Biochemist: The site on human PHLDB1 (pleckstrin homology-like domain family B member 1) features an aspartate set among hydrophobic residues on a helix, beside an open strand edge. The binder is a nanobody, numbered sequentially rather than by antibody convention.

Target: SKVCRGYLVKMGGKIKSWKKRWFVFDRLKRTLSYYVDKHETKLKGVIYFQAIEEVYYDHLRSAAKKRFFRFTMVTESPNPALTFCVKTHDRLYYMVAPSAEAMRIWMDVIVTGAE

Starting nanobody: EVQLVESGGGLVQPGGSLRLSCAASGFDFDLSWMSWVRQAPGKGLEWIGRIKVRGSTNYNPSLKSLVTISRDNSKNTLYLQMNSLRAEDTATYYCARIVRFYKNPKTGETTFYMDVWGQGTTVTVSS

Backbone model:
Amino acid sequence: SKVCRGYLVKMGGKIKSWKKRWFVFDRLKRTLSYYVDKHETKLKGVIYFQAIEEVYYDHLRSAAKKRFFRFTMVTESPNPALTFCVKTHDRLYYMVAPSAEAMRIWMDVIVTGAE
Amino acid sequence: EVQLVESGGGLVQPGGSLRLSCAASGFDFDLSWMSWVRQAPGKGLEWIGRIKVRGSTNYNPSLKSLVTISRDNSKNTLYLQMNSLRAEDTATYYCARIVRFYKNPKTGETTFYMDVWGQGTTVTVSS
């Protein structure tokens, strides 16, 4: 519970494509960091706990598609049922978990950190 | 169709205990954060607490000593155990699905937003 590690697929920041990243949640450092891979040698980004404003399930995106509101198909998740979102003050992260169990774990730990 | 159905309400004596149930259907209950909320007659909604998918709970400080929220994911059921009930606990009790955690960046205050609510079950605490 002090550290949680694993792969998640996320939408990229500069290049808008889905990328597999190794995420590290660290309760002592109060960060959610992500790396190119599990060797943790190339840091790609850091999400500080205090910057997290929202965490939510992606059910609303499915409903929004039916109503055709302001909605971009470029951000469509390869697996909407396993997609959750983390909003910070300057960015919205879309994250796809590899399983329902992984999604459950990651959402719980991230909200615990942000609380 | 997403549904939440509360049950277990009724008349109870002061000092008594009661366990309410909330049966969920139409969604992945084991992937959902859940909450209990109550409304006393003529009053506004009062948040009781919430439970995350792995069972971590957080409660309204004024009710923390009186309530316990639990879940049984194998039965798609949320529970509220209430003890040492008082007349002021008379209310309609609702379960709700949480879809969003929000933290106010200025105040640090946290909020859980709820999109699906049950019909409620009424608890009356009376001599």

Structural biologist: That aspartate is the target's Asp108. Every structure and binding change here is computed, not measured.

Biochemist: Binder Arg54, in CDR2, touches target Arg104, Ile105 and Asp108, while Tyr102 in CDR3 rests on target Glu54. Would R54Y with Y102R bind any differently from the start?

Structural biologist: No, essentially no differently in the prediction, so the start remains the running best. The mutant's placement is uncertain, leaving no contacts to explain the tie.

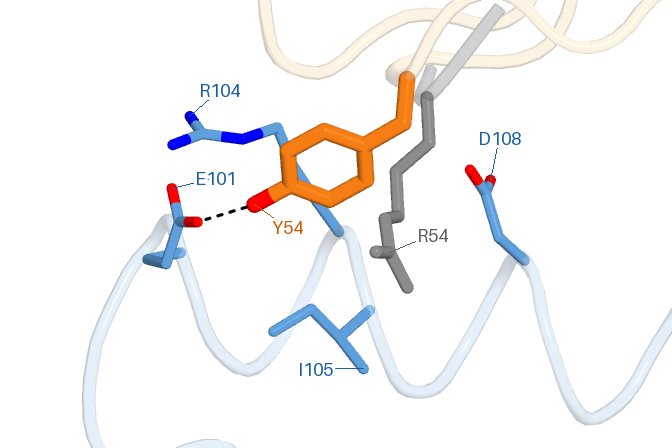
R54Y near target Arg104, Ile105 and Asp108, with the old side chain gray, the new one orange and target residues blue. Dashes in these pictures mark polar contacts in a single prediction; the discussion ignores those that don't recur across predictions.

Biochemist: Binder Val53 lies against target Arg104 and Asp108. Binder Arg100 forms a salt bridge with target Glu54 and leans on Tyr56. Which way does binding move with V53N and R100Y?

Structural biologist: Downward, by the prediction, and neither is kept. There is no reliable pose, but tyrosine cannot form that salt bridge, which may contribute.

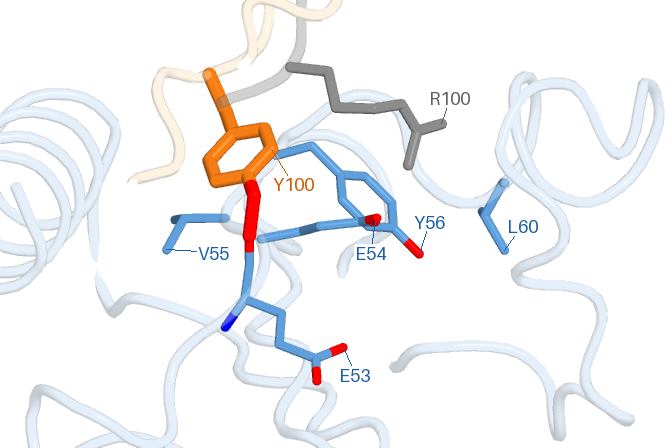
R100Y with target Glu54, Val55 and Tyr56.

Biochemist: Briefly, at those same positions: V53S with R100E, and binding?

Structural biologist: The pair is predicted to impair it, so the start stands. The geometry is again doubtful. Glutamate could repel target Glu54, though the serine may share the blame.

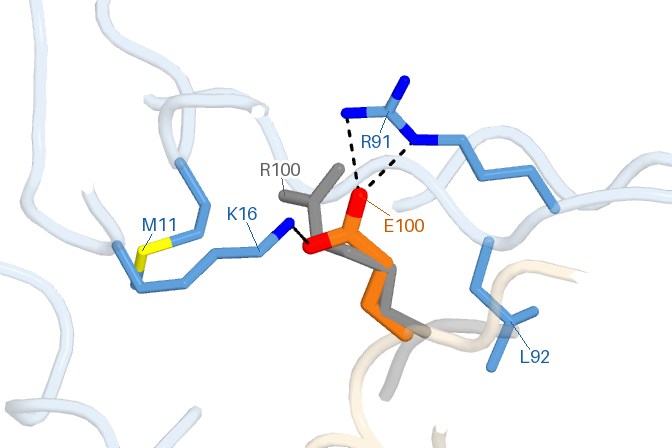
R100E, with the old binder overlaid on the new pose, and target Met11, Lys16, Arg91 and Leu92.

Biochemist: Binder Ser32, in CDR1, only grazes target Tyr57. Would S32Y, together with V53T beside target Asp108, change binding?

Structural biologist: Yes, predicted binding is stronger, and this becomes the running best. Tyr32 lies against target Tyr57 and His59, hydrogen bonding to the histidine. Thr53 keeps valine's backbone bond to target Asp108 and adds hydrogen bonds to that aspartate and the Arg104 backbone. Threonine offers a hydroxyl on a valine-like shape, which plausibly suits this polar spot, but either substitution could supply the gain.

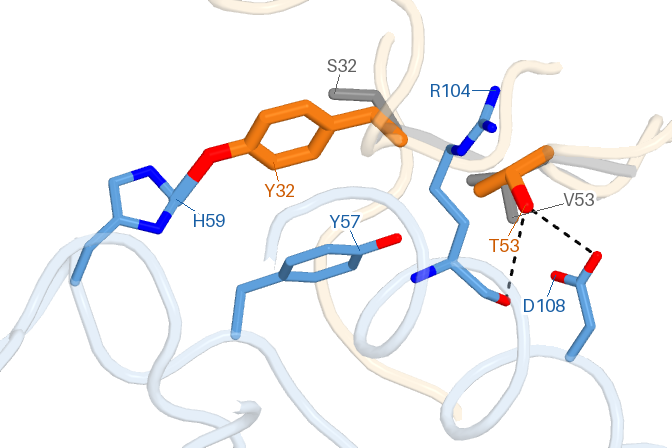
V53T and S32Y with target Tyr57, His59, Arg104 and Asp108.

Biochemist: Y32S removes that new ring from target Tyr57 and His59. K103Q replaces a binder lysine that hydrogen bonds to the backbones of target Glu53 and Ala114. In which direction do they take binding together?

Structural biologist: Steeply downward in the model, so both are dropped. No trustworthy pose emerges. Losing the ring contacts and lysine's charged tip could both matter.

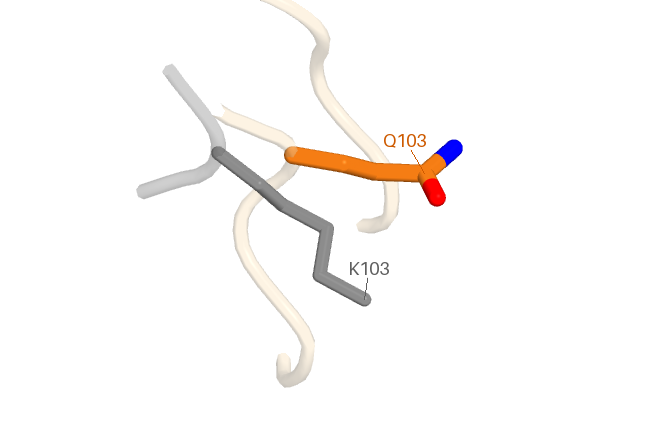
K103Q, with the old binder overlaid on the new pose and no target residue near enough to draw.

Biochemist: Binder Leu31 nestles against target Ala100 and Met103, and its backbone bonds to Tyr57. What does L31G do?

Structural biologist: It severely impairs predicted binding, and leucine stays. The pose is unresolved, but glycine presumably gives up hydrophobic packing and loosens the loop.

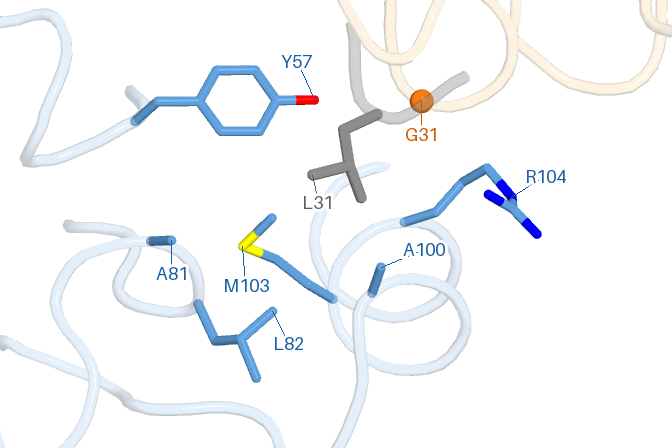
L31G with target Tyr57, Ala100 and Met103.

Biochemist: Would L31I, at that same patch, bind differently from the running best?

Structural biologist: Yes, it is predicted to bind far more weakly, so leucine stays again. Without a dependable pose I can only infer that shape matters: isoleucine is similarly hydrophobic but branches closer to the backbone.

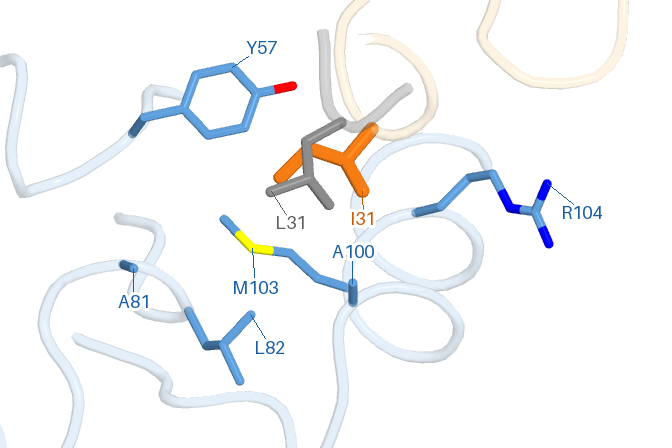
L31I with target Tyr57, Ala100 and Met103.

Biochemist: Binder Lys52 runs along target Asp108 and Val111, hydrogen bonds to Thr112 and the Asp108 backbone, and pairs with Glu115's charge. Which way does K52Y move binding?

Structural biologist: Sharply upward in the prediction, making it the running best. Tyr52 covers target Asp108, Val111 and Thr112 and hydrogen bonds to Glu115. Binder Phe101, Lys103 and Pro105 also gain contacts with target Glu54, Phe49 and Glu53, respectively. A ring spread over the helix, with a polar tip, seems worth more here than the salt bridge.

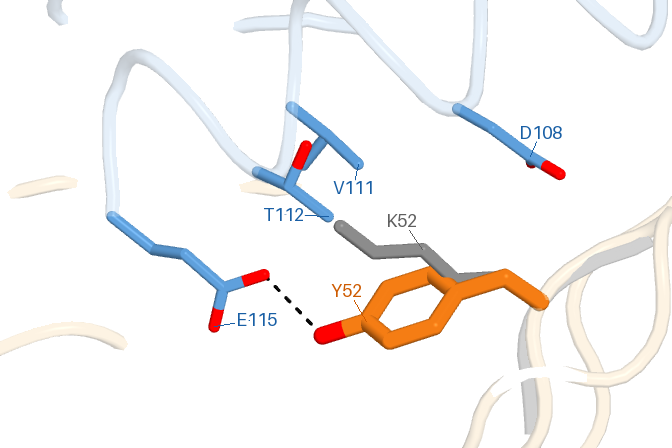
K52Y with target Asp108, Val111, Thr112 and Glu115.

Biochemist: That tyrosine and binder Phe112 both touch target Val111. Briefly: Y52V with F112R?

Structural biologist: They greatly impair modelled binding and are discarded. Val52 reaches only target Asp108, while Arg112 forms a salt bridge with target Glu115. Several other helix contacts disappear, and binder Arg100 comes near the like charge of target Lys65. The new charge pair apparently cannot make up for taking both rings off Val111.

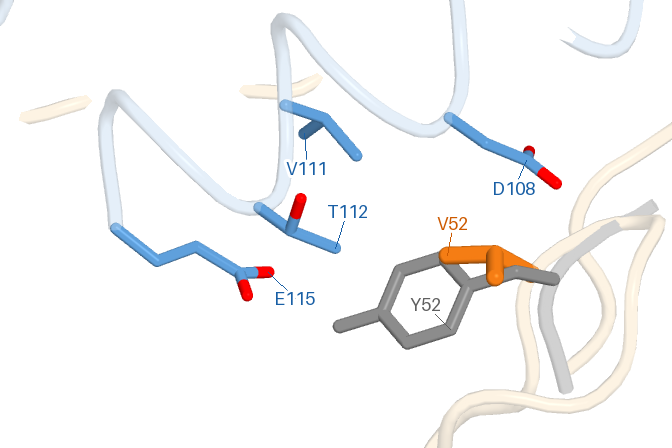
Y52V with target Asp108, Val111, Thr112 and Glu115.

Biochemist: Would F112Y alone, at that contact with target Val111, make a difference?

Structural biologist: No, essentially none is predicted, and it is not kept. Tyr112 still touches target Val111 and adds packing and a hydrogen bond with Glu115, while binder Val99 and Asp115 pick up target His59. The extra contacts bring no evident benefit, perhaps because the new hydrogen bonds merely replace ones to water.

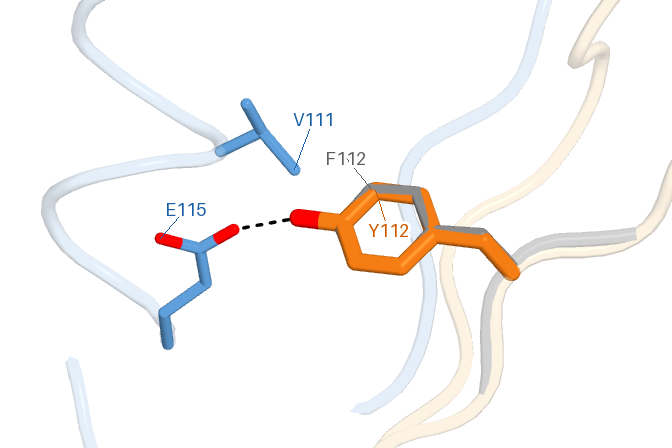
F112Y with target Val111 and Glu115.

Biochemist: Binder Arg100 meets target Glu54 and Tyr56, and binder Phe112 still sits on target Val111. Where does binding go with R100K and F112W?

Structural biologist: Slightly upward, as computed, and both join the running best. Lys100 preserves arginine's salt bridge and packing, while Trp112 spans target Val111 and Glu115. At target Arg104, binder Arg54 gains contact and binder Asp30 loses its salt bridge; binder Phe101 also leaves target Glu54. The broader ring may help, but its effect is not isolated.

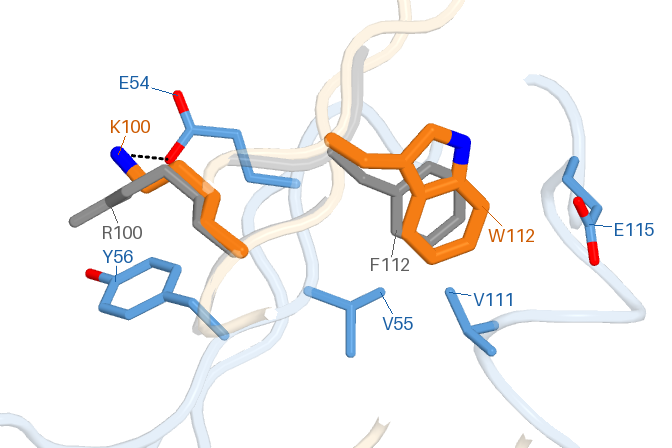
R100K and F112W with target Glu54, Tyr56, Val111 and Glu115.

Biochemist: Binder Asn58 just brushes target Glu115, which the new tryptophan covers along with Val111. What is the effect of N58Y with W112N?

Structural biologist: Predicted binding suffers, so the running best holds. Neither new side chain keeps a stable target contact. Despite a few gains elsewhere, binder Tyr52 slips off target Val111, and binder Arg54 and Pro105 lose contacts too. Removing the ring is a likely cause, though Tyr58 may contribute.

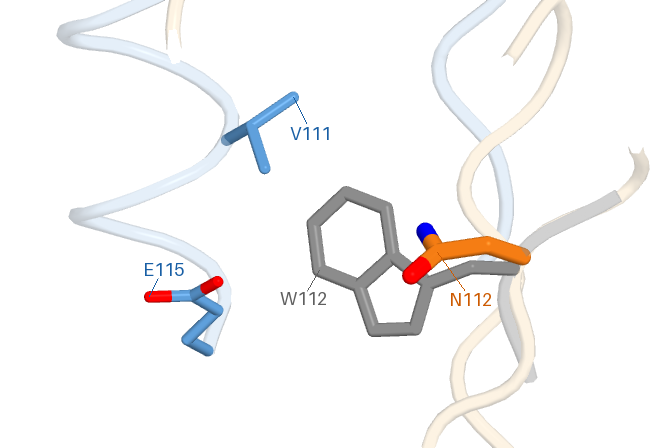
W112N with target Val111 and Glu115.

Biochemist: Binder Thr53 hydrogen bonds to target Arg104 and Asp108, and binder Pro105 rests on target Glu53. Would T53Y with P105Y alter binding?

Structural biologist: Yes, it is expected to weaken, and neither carries forward. Tyr53 reaches target Met107 but lacks threonine's side-chain hydrogen bonds, while Tyr105 touches target Glu53 and His89. Binder Asp30 regains its salt bridge, but binder Leu31 leaves target Ala100 and Met103 and trades its backbone bond to Tyr57 for packing. The bulk of Tyr53 may be displacing that leucine, although losing proline could also matter.

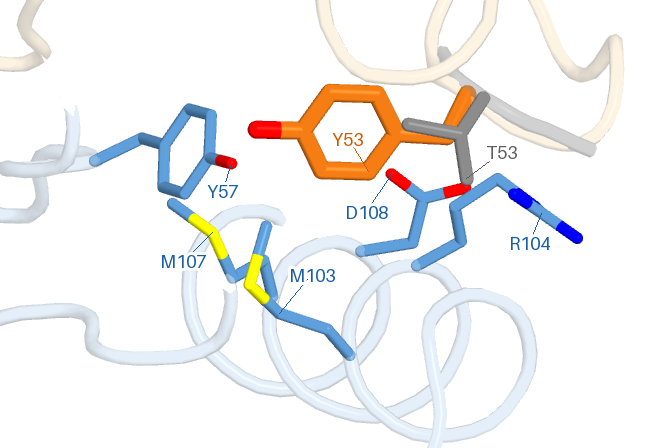
T53Y with target Tyr57, Met103, Arg104, Met107 and Asp108.

Biochemist: Binder Arg54 now lies over target Arg104 and Ile105, holding Asp108 by a salt bridge and a backbone hydrogen bond. Does R54A move binding either way?

Structural biologist: No real shift is predicted, so arginine stays. Ala54 retains only the backbone bond, while binder Asp30 pairs with target Arg104 and binder Arg97 bonds to target His59. Either the arginine side chain adds little or those contacts compensate.

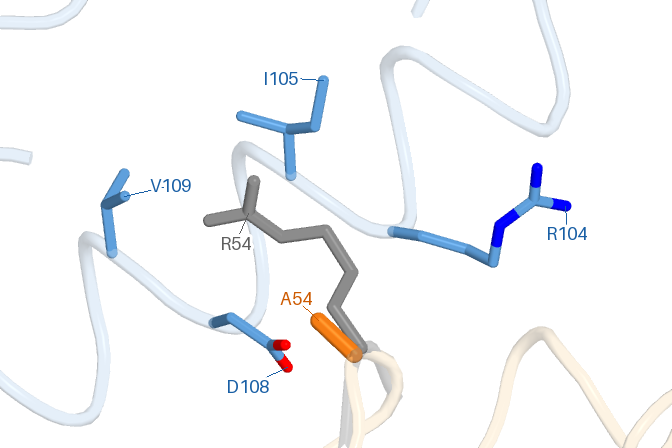
R54A with target Arg104, Ile105 and Asp108.

Biochemist: Which design ranks highest overall?

Structural biologist: The one carrying S32Y, K52Y, V53T, R100K and F112W. Its interface is confidently modelled, and it is predicted to bind far better than the start.

Its sequence: EVQLVESGGGLVQPGGSLRLSCAASGFDFDLYWMSWVRQAPGKGLEWIGRIYTRGSTNYNPSLKSLVTISRDNSKNTLYLQMNSLRAEDTATYYCARIVKFYKNPKTGETTWYMDVWGQGTTVTVSS

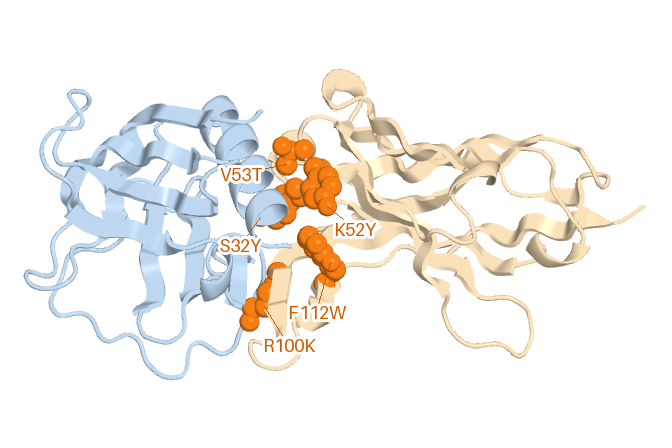
The whole final complex, with the target pale blue, the binder pale orange and side chains that differ from the start as orange spheres.

Biochemist: So what does this target want from a binder?

Structural biologist: The predictions favor aromatic cover around target Val111, supplied by binder Trp33, Tyr52, Phe101 and a ring at 112, with the clearest evidence for Tyr52. Along the strand edge, binder Val99, Phe101 and Lys103 pair backbone to backbone with target Tyr57, Val55 and Glu53, and a positive side chain at binder position 100 faces target Glu54. They favor leucine specifically at binder position 31 and, on paired evidence, tyrosine at 32 with threonine at 53, whose hydroxyl meets target Asp108. Binder position 54 appears tolerant.

They disfavor glycine or isoleucine at binder position 31. Less certainly, since those substitutions come in pairs, they also disfavor bulk at 53, losing the positive charge at 100 or 103, and stripping the rings from 32, 52 or 112.